# Designing a nanobody against a partly acidic, partly nonpolar surface

A surface that sets carboxylates beside exposed nonpolar side chains asks two things of a binder. It must bury the nonpolar groups snugly, yet offer a polar partner to any charge it shields from water. This problem arises at a largely helical site on a lipocalin/fatty-acid binding family protein from *Streptomyces*. All structures and outcomes here come from computational prediction, and real binding may differ.

Target sequence: MSERLFMIAGKYDLLSDPSDKFYDEFLQAAGVSEAHREAWNMIRPSMEIIRSEGDQWLIKTTSELSNEETLFTSGVETPTQFFGADTDSVFTVEGSTKIVHKFTAGGKESQIVYEFAPDGMTSTHASQGKAAVRKYKRVA

Starting nanobody: DVQLQASGGGSVQAGGSLRLSCVASQNILSFIFMGWYRQVPGSQRERVALIFGDSALYAGSVEGRFTISRDNAKNSIYLQMNNLKPEDSAVYYCRASSSTAYWGQGTQVTVSS

Computed backbone of the complex, before any changes:
């Protein structure tokens, strides 16, 4: 129980360049409009991940544009938003070091895989044959 | 058909200040965002500052020195540029975006050392 939660819970600040062109290509492939990509390429999100009651997890994402919170249970479909579009998401917690977030927006299947380590977190974003990697520093 | 008129450029010594203005020909609340970009010859335009909804966003190179603001009644945005550096020299362009991007003509900013 405690070992499975050791690496995931924490607070993470973006290290990667927010304007990375592979991330922009992922967003475009996932259906994000040019106008939204212009703004989000300037965003430096911070993520906080908290184990809530039971099997529940809370992801807080804070940025210059917005503060978002998602409460989920592993493997259970959860309503979320992707750049203003309503989506159904499934977050799967795998072992003590990984979360797989699968979602569909505008008919396009997308995935974000979060991999946690003592010093930070790496998120791999994939949609429609495009992929991008972002790195975060663990700050708590 | 959106028209954007940028003004306020000029020459200033390093450490100085300038204020850019951009007036739109129609209601700016209809745009997803407005903002400022800049370009030096031979390079692509780069994002400087955007107003997206009620949020101001800045490139790292200008954060803390530049402030973008909006006056809805005047259909205008502004860029207050403080502590200017020679690296800030560029043509500054106003942009307004919805499903289509609209660009102003640009205003030259020259910062001498």
């Amino acid at each position: 129980m405690s070992e499975r939660l050791f690496m995931i819970a924490g607070k993470y600040d973006l290290l990667s360049d927010p304007s990375d062109k592979f991330y922009d290509e992922f967003l475009q492939a996932a259906g994000v409009s040019e106008a939204h990509r212009e703004a989000w390429n300037m965003i430096r999100p911070s993520m906080e991940i908290i184990r809530s009651e039971g099997d529940q997890w809370l992801i807080k994402t804070t940025s210059e544009l917005s503060n978002e919170e998602t409460l989920f249970t592993s493997g259970v479909e959860t309503p979320t938003q992707f750049f203003g579009a309503d989506t159904d998401s499934v977050f799967t917690v795998e072992g003590s070091t990984k979360i797989v977030h699968k979602f569909t927006a505008g008919g396009k299947e997308s995935q974000i895989v979060y991999e946690f380590a003592p010093d930070g977190m790496t998120s791999t974003h994939a949609s429609q044959g495009k992929a991008a990697v972002r790195k975060y520093k663990r700050v708590a | 058909d959106v028209q954007l008129q940028a003004s306020g450029g000029g020459s200033v010594q390093a450490g100085g200040s300038l204020r850019l203005s951009c007036v739109a020909s129609q209601n700016i609340l209809s745009f997803i965002f407005m903002g400022w970009y800049r370009q030096v010859p031979g390079s692509q335009r780069e994002r400087v500052a955007l107003i997206f909804g009620d949020s101001a966003l800045y490139a790292g190179s200008v954060e803390g020195r530049f402030t973008i603001s909006r006056d809805n009644a005047k259909n205008s945005i502004y860029l207050q540029m403080n502590n200017l550096k020679p690296e800030d020299s560029a043509v500054y362009y106003c942009r307004a975006s919805s499903s289509t991007a609209y660009w102003g003509q640009g205003t030259q900013v020259t910062v001498s050392s």

Residues are numbered sequentially along each chain, without an antibody numbering scheme.

In the starting model, the binder's framework residues Y37 and R47 and its CDR3 residue R95 make polar contacts with target E38, and R95 also pairs with target E34. CDR1 rests on the target's helical A35, while CDR2 covers target A39 and M42 and reaches loop residues I43, E64 and L65.

## 1. I32L and M34L

This pair of CDR1 mutations underperforms the starting design in silico. Binder I32 lies against target A35, which leucine only grazes, although binder F52 gains contact there. Position 34 has no lasting target contact in either form. Either mutation could be responsible, and neither is kept.

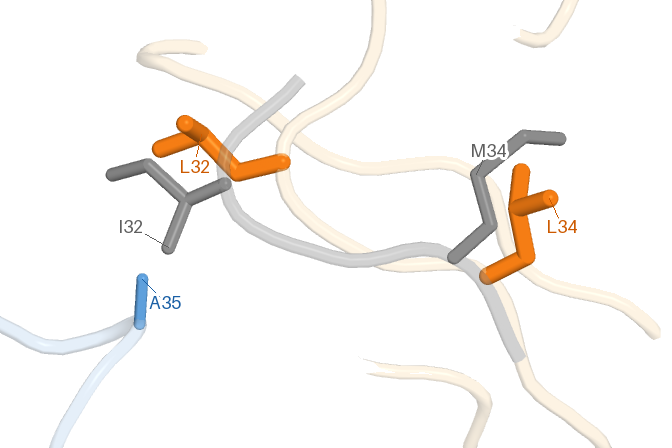
I32L and M34L near target A35, with old side chains in gray, new ones in orange and target residues in blue. Throughout, dashed lines are the polar contacts of just the one model drawn; the text follows the consensus of the predictions, so the two can differ.

## 2. F33L, G53D and S97I

The candidate outperforms the starting design in silico and becomes the best design so far, carrying all three mutations forward. In CDR1, leucine preserves phenylalanine's contacts with target A35 and E38. In CDR3, I97 reaches target E34 and A35, which serine did not, while D53 in CDR2 stays off the target. Binder F52 gains target A35 and W40, and binder S55 loses its hydrogen bond to the E64 backbone. Added nonpolar coverage of the helix plausibly helps, though no mutation is isolated.

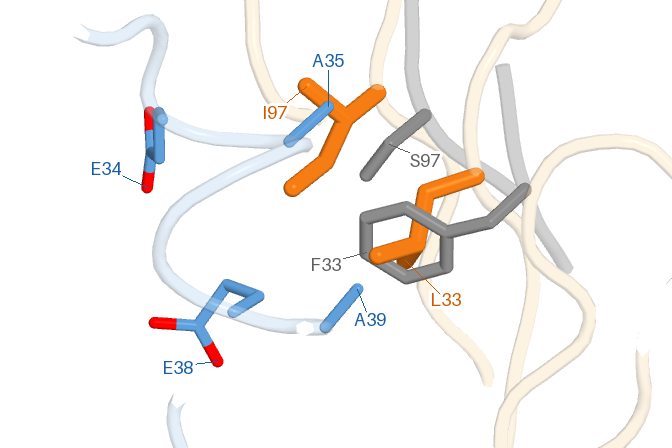
F33L and S97I beside target E34, A35, E38 and A39.

## 3. L33Y and L57M

With these mutations, the design falls far below the best design so far in silico. No reliable binding geometry emerges. Binder L33 had covered target A35 and E38, and CDR2's L57 had spanned A39, M42, I43, E64 and L65. A bulky phenol or a more flexible methionine may fit less well.

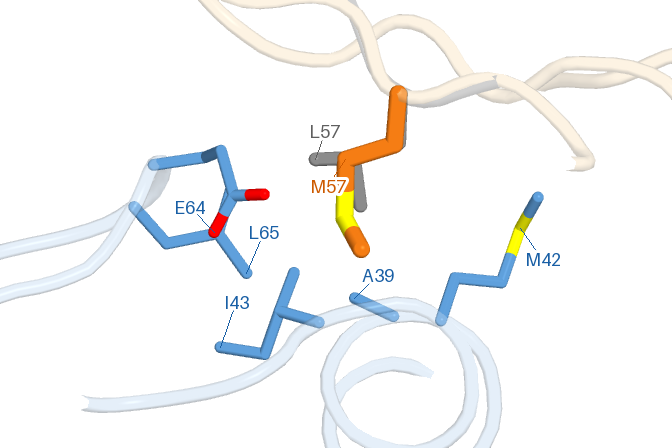
L57M laid onto the earlier pose, near target A39, M42, I43, E64 and L65.

## 4. L33I, F52W and Y58H

This combination underperforms severely in silico, and the model cannot place it confidently. CDR2's F52 had nestled among target A35, H36, A39, W40 and L65, where tryptophan could be too large. Isoleucine also changes the branching at position 33, and histidine replaces a CDR2 tyrosine that only brushed target M42.

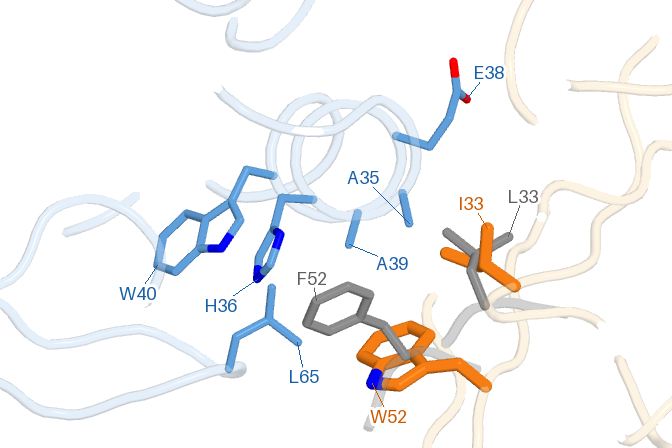
F52W and L33I with target A35, H36, E38, A39, W40 and L65.

## 5. F52V and R95N

Computed performance drops sharply, leaving no dependable pose. Valine offers much less surface than the ring at binder position 52. Short, neutral asparagine cannot reproduce R95's salt bridges to target E34 and E38. Either loss could matter.

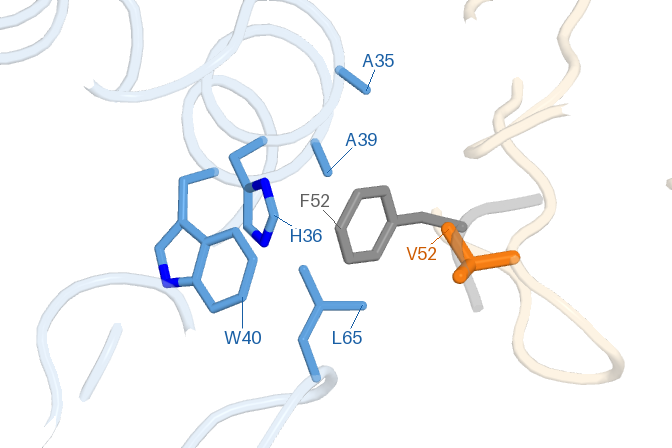
F52V laid onto the earlier pose, among target A35, H36, A39, W40 and L65.

## 6. S55T, Y58L and R95L

The candidate underperforms by a wide margin in silico, and its placement is uncertain. CDR2's S55 and Y58 had only glancing contacts, with target E64 and L65 and with M42, respectively. The likelier liability is R95L, which takes a positive partner away from the target's glutamates.

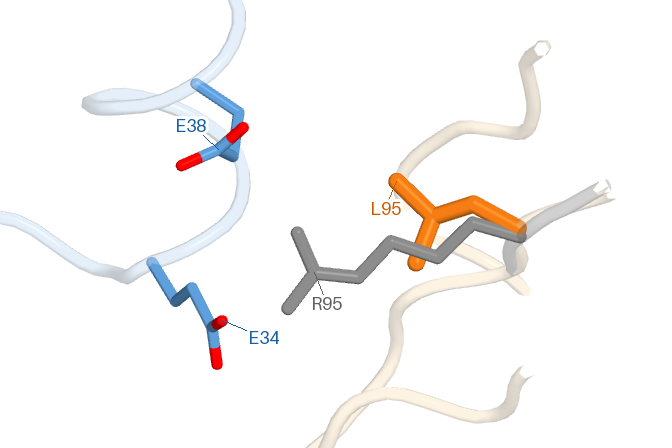
R95L laid onto the earlier pose, facing target E34 and E38.

## 7. S30Q and D53G

These mutations leave performance in silico essentially level and are not retained. Neither position, in CDR1 and CDR2 respectively, engages the target steadily before or after, though binder I32 loses contact with target A35. The neutral reversion to glycine suggests that D53 contributed little to the second candidate.

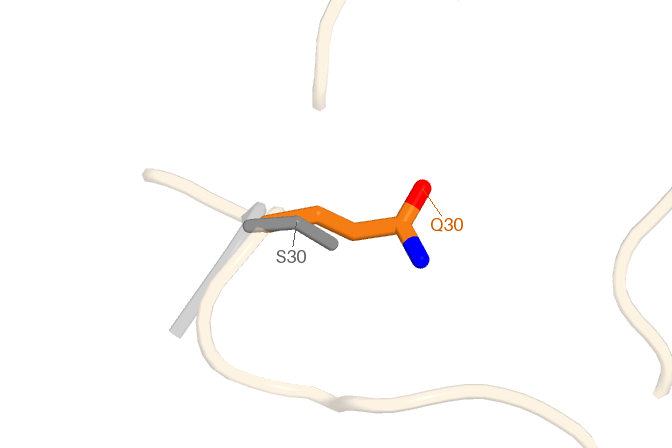
S30Q, with no target residue near enough to be drawn.

## 8. L33Y, F52W and S55Y

Together, these substitutions greatly underperform the best design so far in silico. No convincing complex forms. All enlarge binder side chains facing the target's helix or its E64–L65 loop, so crowding is a reasonable but unconfirmed explanation.

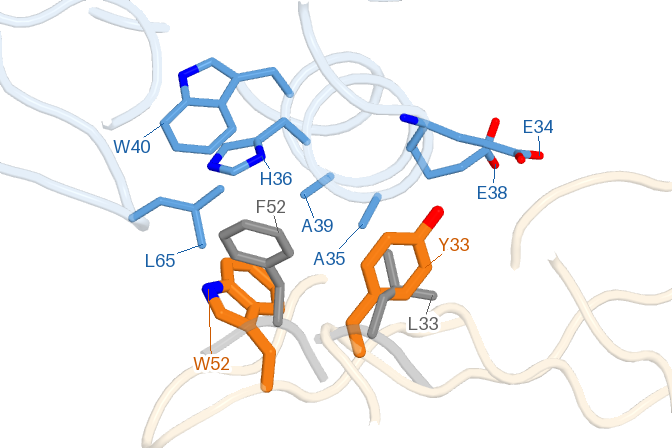
F52W and L33Y laid onto the earlier pose, around target A35, H36, E38, A39 and L65.

## 9. L57K and A101I

The result in silico is a steep decline, with no trustworthy pose. Lysine brings a charge to a position that lay against target A39, M42, I43 and L65, and nearby E64 may not offset the cost of burying it. Isoleucine also enlarges CDR3's A101, which had just grazed target E34.

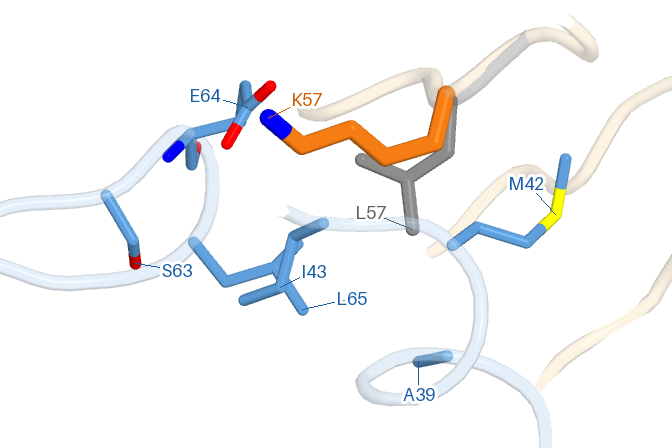
L57K laid onto the earlier pose, near target A39, M42, I43, E64 and L65.

## 10. L33M, I97V and A101Y

This candidate underperforms markedly in silico. Binder M33 keeps target E38 but loses A35, and the shorter V97 keeps A35 but loses E34. Binder Y101 now lies against E34, while F52 loses target W40. Thinner coverage of the helix may contribute, although these modest changes hardly explain so large a decline.

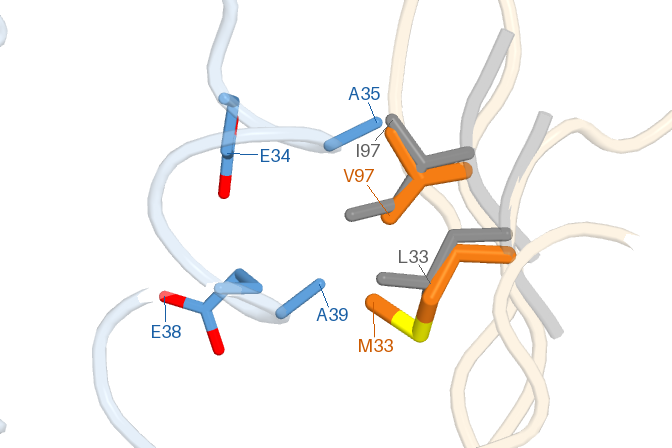
L33M and I97V beside target E34, A35, E38 and A39.

## 11. S55G, L57K and I97T

In silico, this trio ranks far beneath the best design so far and yields no credible pose. Lysine again replaces the broadly contacting L57, threonine puts a smaller, polar group over target E34 and A35, and glycine may loosen CDR2. Their effects cannot be separated.

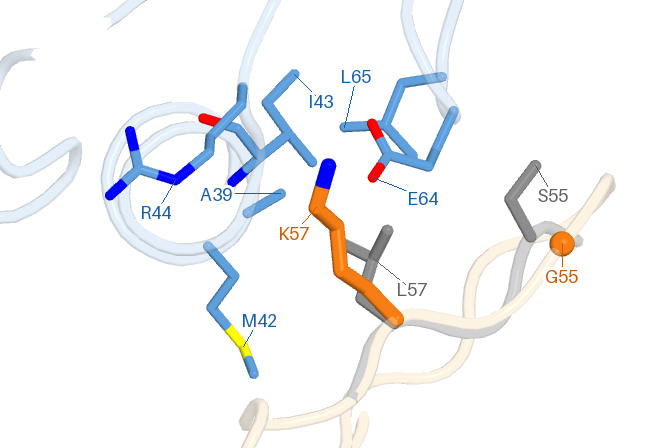
L57K and S55G laid onto the earlier pose, near target M42, I43, E64 and L65.

## 12. L50F, F52G and L57I

These CDR2 mutations underperform in silico, and the binder shifts on the target. Where L50 covered target E38 and M42, phenylalanine holds only M42. G52 gives up the ring's contacts and merely skims E64, while I57 retains just M42 and E64. Binder I32 moves from A35 to A39 and L65, L33 trades A35 for M42, and R47 loses its salt bridge to E38. CDR2's shape thus appears to help position the charged contacts.

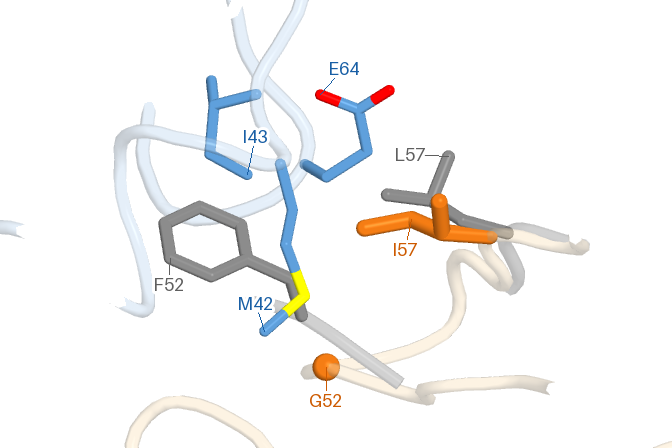
L57I and F52G near target M42, I43 and E64, with the old binder laid onto the new pose.

## 13. L50A and A101L

The pair underperforms the best design so far in silico. Alanine at binder position 50 loses target E38 and scarcely reaches M42, and binder L33 loses A35. L101 gains contact with target E34, apparently too little to make up for the lost packing.

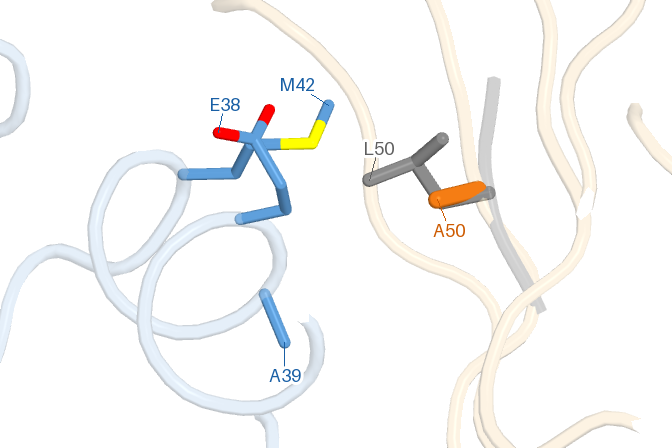
L50A beside target E38, A39 and M42.

## 14. L57N and R95N

A large loss in silico follows, and the complex cannot be modelled with confidence. The mutations remove both the leucine over the target's nonpolar patch and the arginine pairing with E34 and E38. Asparagine is probably a poor substitute in either role.

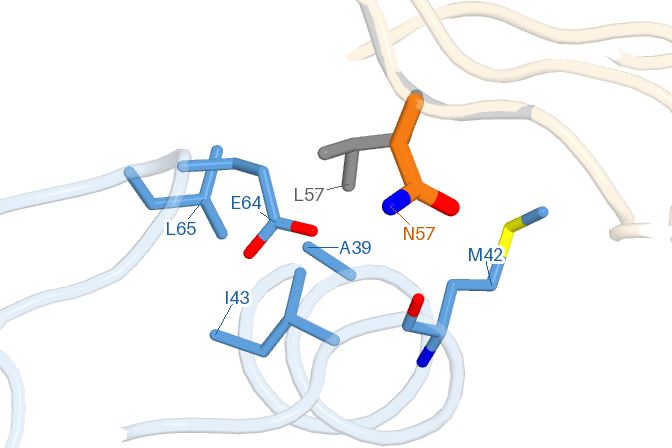
L57N laid onto the earlier pose, near target A39, M42, I43, E64 and L65.

## 15. S30R and I32L

This CDR1 candidate roughly matches the best design so far in silico and is set aside. Binder R30, like serine, finds no steady partner, and L32 maintains contact with target A35. Leucine is tolerated here, so the first candidate's decline may reflect M34L or its different sequence background.

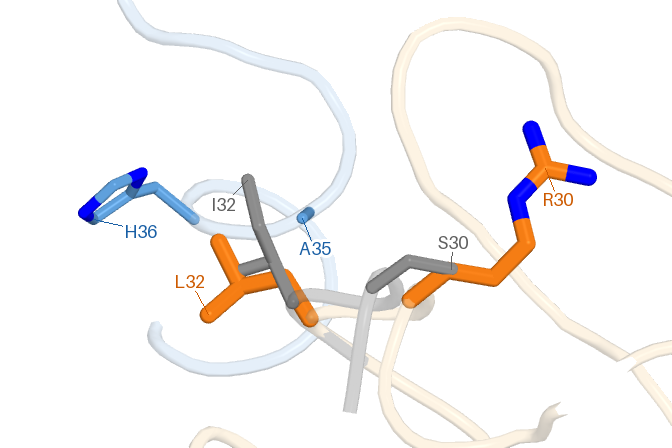
I32L and S30R near target A35 and H36.

## 16. I32N and S55I

The candidate outperforms the best design so far in silico, and both mutations are kept. Binder I55 settles against target L65, which serine had only brushed. N32 largely withdraws from target A35, and binder F52 loses W40. The new nonpolar contact is a plausible source of the gain, but I32N may also contribute.

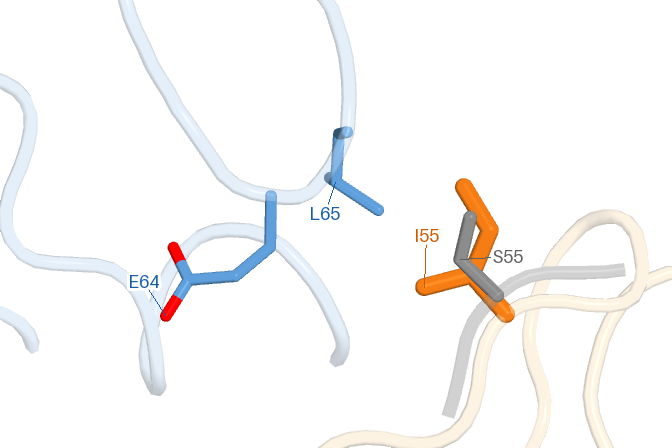
S55I beside target E64 and L65.

## What the predictions favor

The best design overall carries I32N, F33L, G53D, S55I and S97I. It outperforms the starting design in silico, with a moderately confident predicted interface.

Final sequence: DVQLQASGGGSVQAGGSLRLSCVASQNILSFNLMGWYRQVPGSQRERVALIFDDIALYAGSVEGRFTISRDNAKNSIYLQMNNLKPEDSAVYYCRAISSTAYWGQGTQVTVSS

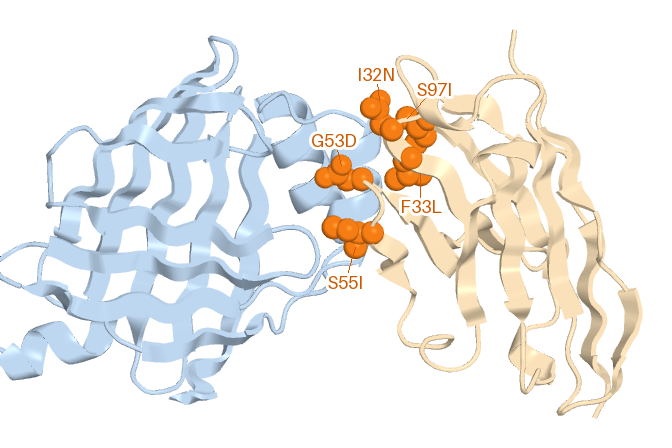
The final complex, with the target in pale blue, the binder in pale orange and side chains that differ from the start as orange spheres.

Because mutations were always combined, preferences at single positions remain inferences. For the target's acidic E34 and E38, the predictions favor arginine at binder position 95, supported at E38 by R47 and a hydrogen bond from Y37, neither of which was varied.

Around these charges, they favor well-fitted nonpolar side chains: L33 and I97 over the helix near target A35, L50 against M42, F52 across A35, H36, A39 and L65, and L57 and I55 toward the loop residues. Binder positions 30, 32 and 53 appear more permissive.

The changes to avoid, on this computed evidence, are removing R95, replacing L57 (particularly with a polar or charged residue), shrinking or enlarging L50 or F52, and placing tyrosine at position 33.